Designing a nanobody against 4a-hydroxytetrahydrobiopterin dehydratase

Target, 4a-hydroxytetrahydrobiopterin dehydratase from a Deltaproteobacteria bacterium: MLTPEDSTSLAEKPCPSCRGEVPALSESECLALKPQLHPEWRLEGCLFLEREFSFRSYRAGLEFTQQVGELAEAENHHPDVALGFRNVKVRWWTHKINGLSEADFIMAAKTDTLPDLP

Starting nanobody (both chains are numbered sequentially): QVQLVESGGGLVQPGGSLRLSCVASGFTISIGYINWFRQAPGKEREFVAGVSGYSGRTYYADSVKGRFTVSRDDAKNTVYLQMNSLKPEDTGVYYCKRKQAGPRPDLWGQGTQVTVSS

All structures and binding effects here are computed predictions that only experiments could confirm.

1. Problem: What does S55N in the nanobody's CDR2 do? Solution: Predicted binding is weaker, so the starting design remains the incumbent. Serine and asparagine both only graze target E70. Elsewhere, binder Y59 shifts its packing from target P115 to Q67, but the contacts offer no clear cause.

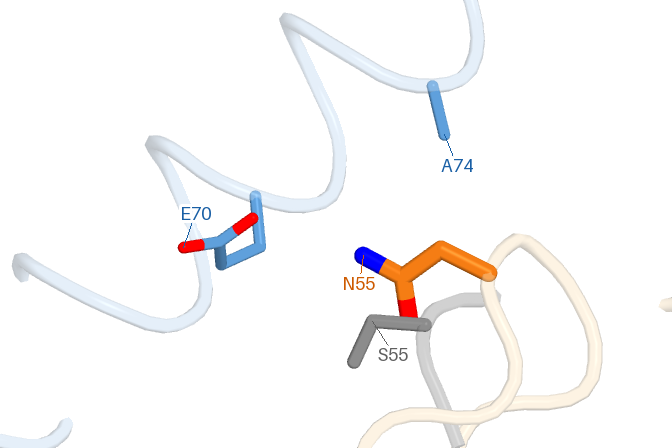
S55N beside target E70 and A74, with the old side chain gray, the new one orange and target residues blue. In every panel, a dashed line is a polar contact in that particular model; only those that persist from model to model count as bonds in the text.

2. Problem: How does F27Y, which adds a hydroxyl in CDR1, fare? Solution: Predicted binding is essentially unchanged, and the substitution is not kept. Phenylalanine just brushes target E12, and tyrosine finds no lasting partner. Binder P103 gains contact with target P39, while binder Y59 loses target P115.

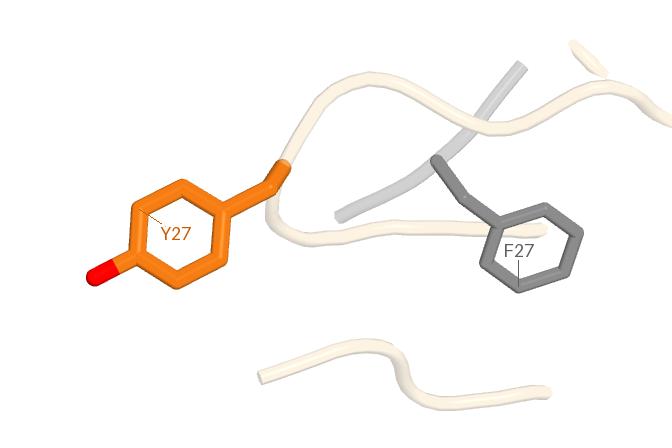
F27Y, with the old binder overlaid on the new pose and no target residue near enough to draw.

3. Problem: What follows from K99Y in CDR3? Solution: The modelled interface deteriorates sharply. Lysine lies against target T113 and D116, hydrogen-bonds to the L114 backbone and forms a salt bridge with D116. The variant cannot be placed reliably. A rigid, neutral ring is probably a poor substitute for a flexible cation beside this acidic residue.

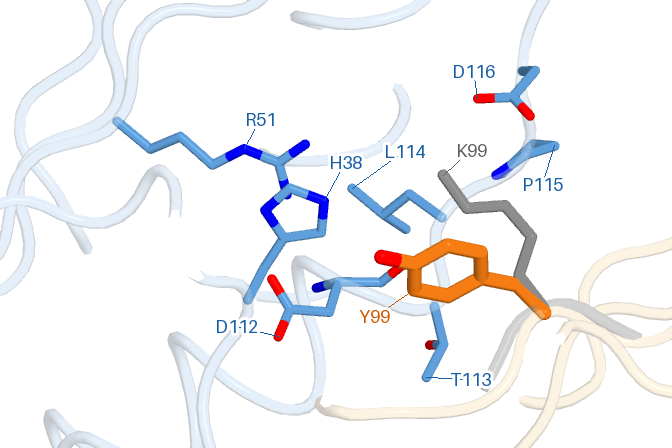
K99Y overlaid on the incumbent's pose, near target T113, L114, P115 and D116.

4. Problem: What is the effect of Y54D in CDR2? Solution: It is strongly disfavored by the calculation. Tyrosine rests on target L71 and K110, whereas the variant has no dependable binding geometry. Aspartate could in principle pair with lysine, but that apparently cannot replace a broad ring covering nonpolar surface.

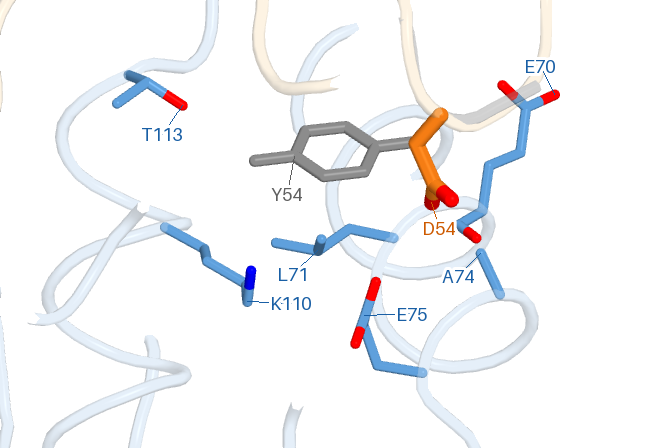
Y54D overlaid on the incumbent's pose, near target E70, L71, E75 and K110.

5. Problem: How does the complex respond to S55D in CDR2? Solution: Predicted binding is much weaker. Serine sits at the fringe of target E70, and no trustworthy pose emerges with aspartate. Repulsion between neighboring carboxylates may explain why this costs more than the similarly sized, neutral asparagine.

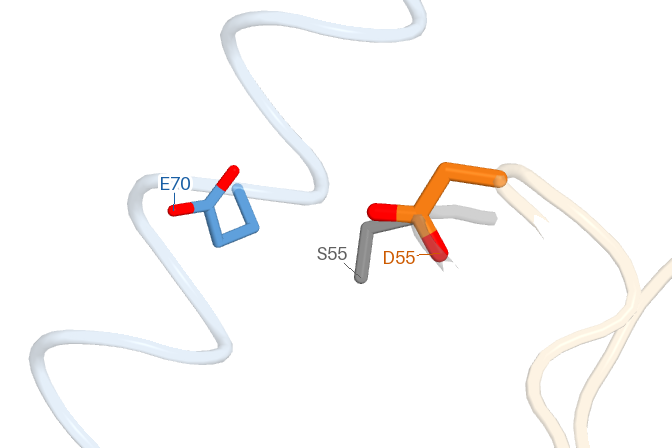
S55D beside target E70.

6. Problem: What about S55Q at the same position? Solution: It is expected to hurt. The light contact with target E70 gives way to an uncertain placement. Since asparagine, aspartate and glutamine all do worse than serine, the site seems to prefer a small side chain.

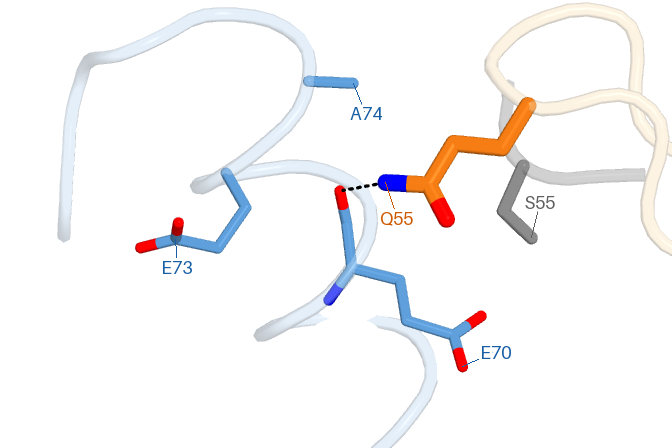
S55Q with target E70, E73 and A74.

7. Problem: What does R57L do in CDR2? Solution: It is predicted to destabilize the complex severely. Arginine donates a hydrogen bond to target Q66 and makes a salt bridge with E70. Leucine's hydrocarbon side chain can do neither, which may be why the variant finds no convincing fit.

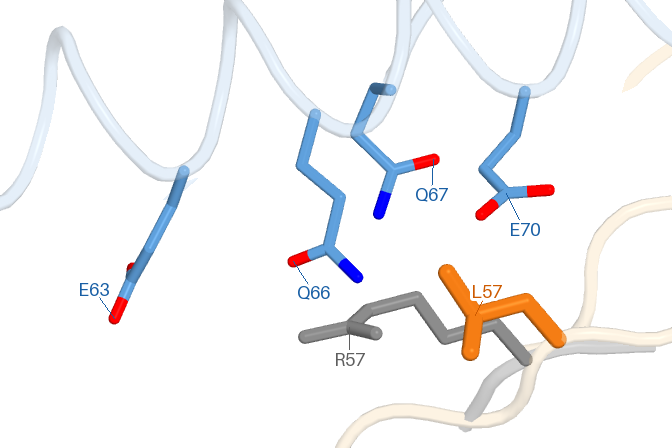
R57L with target E63, Q66, Q67 and E70.

8. Problem: How does Y54M in CDR2 compare with the incumbent? Solution: The modelled interface deteriorates greatly. Tyrosine's packing against target L71 and K110 has no reliably modelled counterpart with methionine. Taken with Y54D, this suggests that the ring's shape or its hydroxyl matters, and that hydrophobicity alone is insufficient.

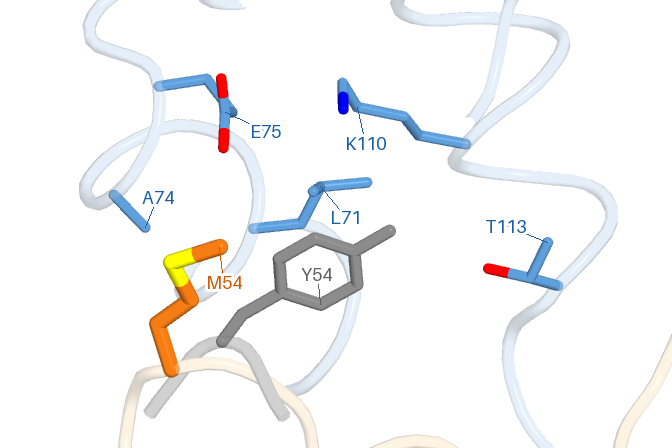
Y54M overlaid on the incumbent's pose, near target L71, A74 and K110.

9. Problem: What happens with R57I in CDR2? Solution: Predicted binding is far weaker. Like leucine, isoleucine cannot reproduce arginine's bonds to target Q66 and E70, and its pose is unresolved. Both rounds suggest that this polar, acidic helix face is ill suited to an aliphatic partner.

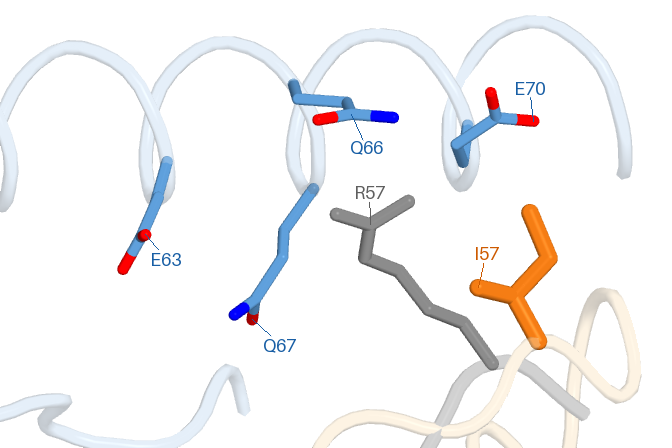
R57I with target E63, Q66, Q67 and E70.

10. Problem: What comes of G32S in CDR1? Solution: It is disfavored by the calculation. Glycine skims target T113, while serine holds no consistent contact. Binder Y54 trades target K110 for A74, and binder Y59 trades packing on target P115 for a hydrogen bond to Q67. The added side chain may alter how the nanobody sits.

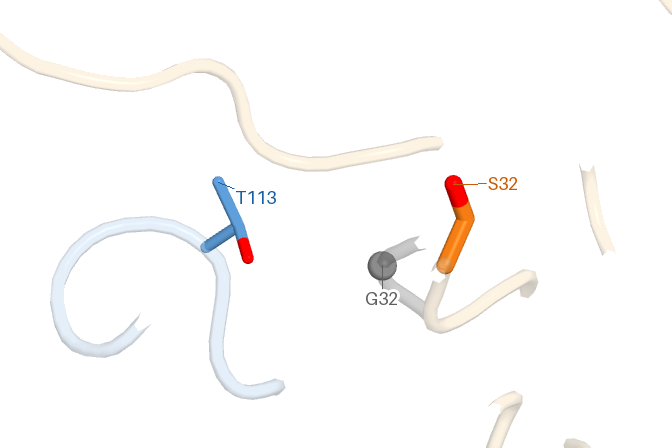
G32S beside target T113.

11. Problem: How does A101R in CDR3 fare? Solution: It is expected to hurt badly. Alanine's methyl group nestles against target A109, and the arginine variant yields no credible pose. Although target E12 and D112 offer negative charge nearby, there is probably too little room for so long a side chain.

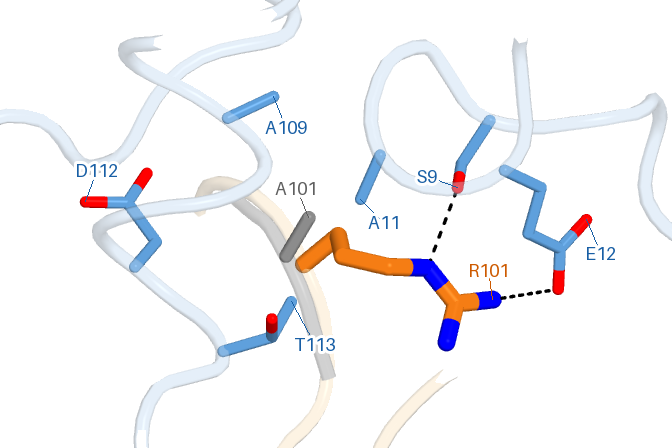
A101R with target E12, A109, D112 and T113.

12. Problem: What is the effect of Y33D in CDR1? Solution: It is predicted to destabilize the complex greatly. Tyrosine hydrogen-bonds to target Q67 and lies against Q67, L114 and P115. The variant's placement is uncertain, but burying a carboxylate beside leucine and proline would plausibly be costly.

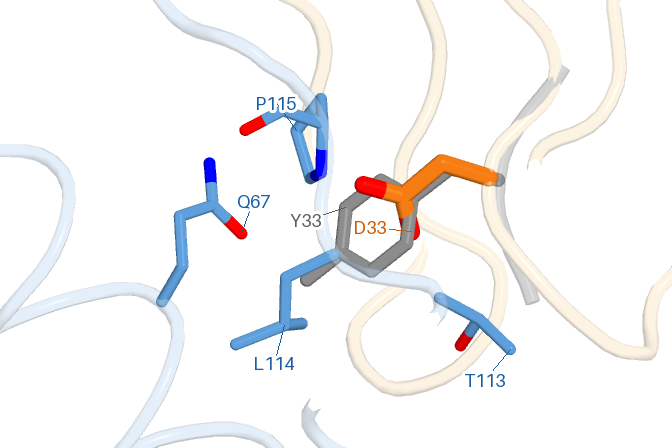
Y33D overlaid on the incumbent's pose, near target Q67, L114 and P115.

13. Problem: What does Y33G do at that position? Solution: Predicted binding is stronger, and this variant becomes the incumbent. Glycine gives up the ring's contacts and only brushes target T113 and P115. Binder T28 gains backbone and side-chain hydrogen bonds to target E12, and binder N35 gains one to the backbone of target D116. Binder R57, Y59 and K99 lose, respectively, a salt bridge to target E70, packing on P115 and a hydrogen bond to the L114 backbone. Removing the ring without adding aspartate's charge may let the nanobody settle differently.

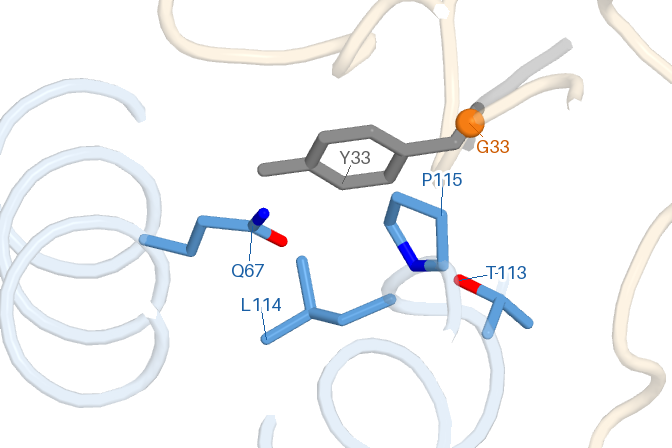
Y33G with target Q67, T113, L114 and P115.

14. Problem: With Y33G in place, what follows from G102R in CDR3? Solution: The modelled interface deteriorates sharply. Glycine hydrogen-bonds through its backbone to target D112, while the arginine variant cannot be positioned with confidence. A bulky side chain may obstruct that close approach.

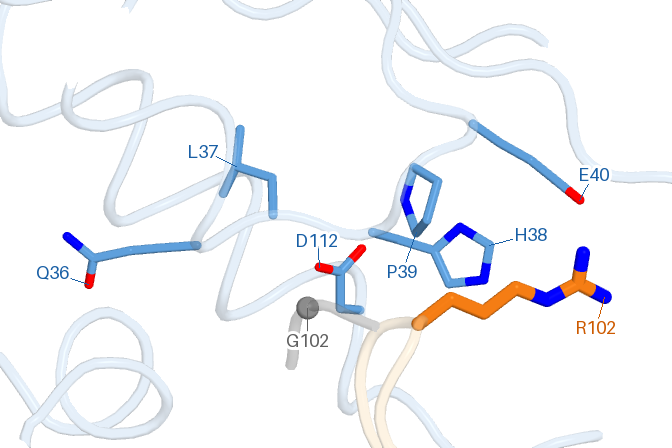
G102R overlaid on the incumbent's pose, near target H38, P39 and D112.

15. Problem: How does N35L in CDR1 affect the incumbent? Solution: The modelled interface improves, and N35L is carried forward with Y33G. Asparagine's hydrogen bond to the backbone of target D116 gives way to leucine packing against P115 and L117, a likely better match for these nonpolar residues. Binder D106 also loses its proximity to target D116, perhaps easing repulsion, although binder Y59 loses contacts with target E63 and Q67.

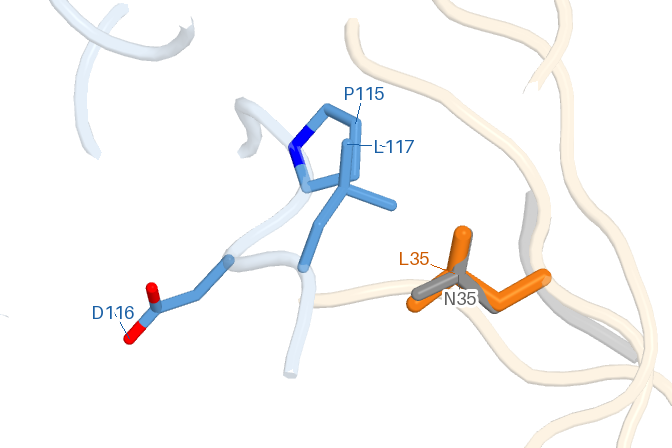
N35L with target P115, D116 and L117.

16. Problem: What happens when G102N in CDR3 joins Y33G/N35L? Solution: Predicted binding is much weaker, so the incumbent stays. Asparagine leans on target H38, but the backbone hydrogen bond to D112 disappears. Binder T28 also loses its bonds to target E12, and binder R98 its packing on target T113. As with arginine, the loop seems to need glycine's size or flexibility.

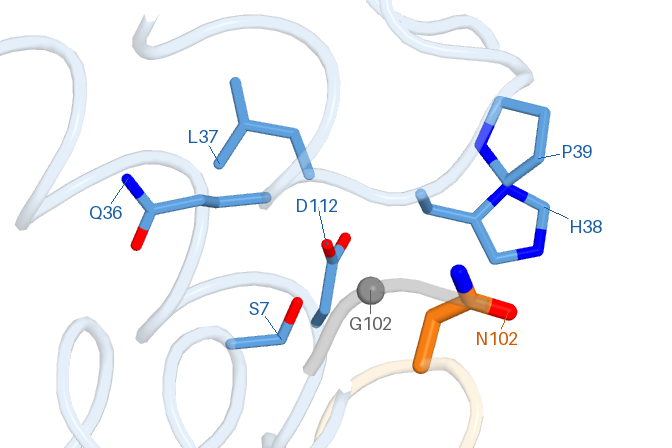
G102N with target H38, P39 and D112.

The best design overall carries Y33G/N35L: QVQLVESGGGLVQPGGSLRLSCVASGFTISIGGILWFRQAPGKEREFVAGVSGYSGRTYYADSVKGRFTVSRDDAKNTVYLQMNSLKPEDTGVYYCKRKQAGPRPDLWGQGTQVTVSS

Its predicted binding is far stronger than that of the starting design, though the interface is modelled with only moderate confidence.

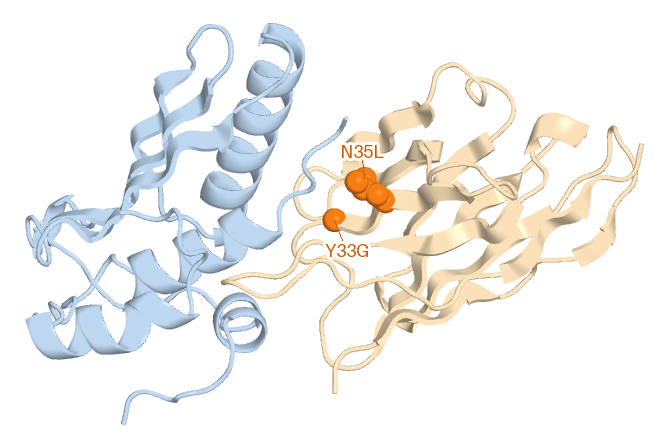
The final complex, with the target pale blue, the binder pale orange and the Y33G/N35L substitutions as orange spheres.

The predictions favor a binder that covers the target's C-terminal tail with nonpolar surface. Binder L35, F47 and Y59 all meet target L117, with L35 also reaching P115 and F47 reaching P118. The long side chain of binder K99 lies along target T113, P115 and D116, and the aromatic ring of binder Y54 covers target E70, L71, K110 and L114.

Around this patch, the models favor polar partners. Binder R57 forms a salt bridge with target E63 in the final design, binder S52 hydrogen-bonds to target Q67, and binder T28 and R98 engage target E12. Small residues are preferred elsewhere on the binder: glycine at 32, 33 and 102, serine at 55 and alanine at 101.

The calculations argue against enlarging those small residues, placing aspartate at binder positions 33, 54 or 55, making 57 aliphatic, or exchanging Y54 for methionine or K99 for tyrosine.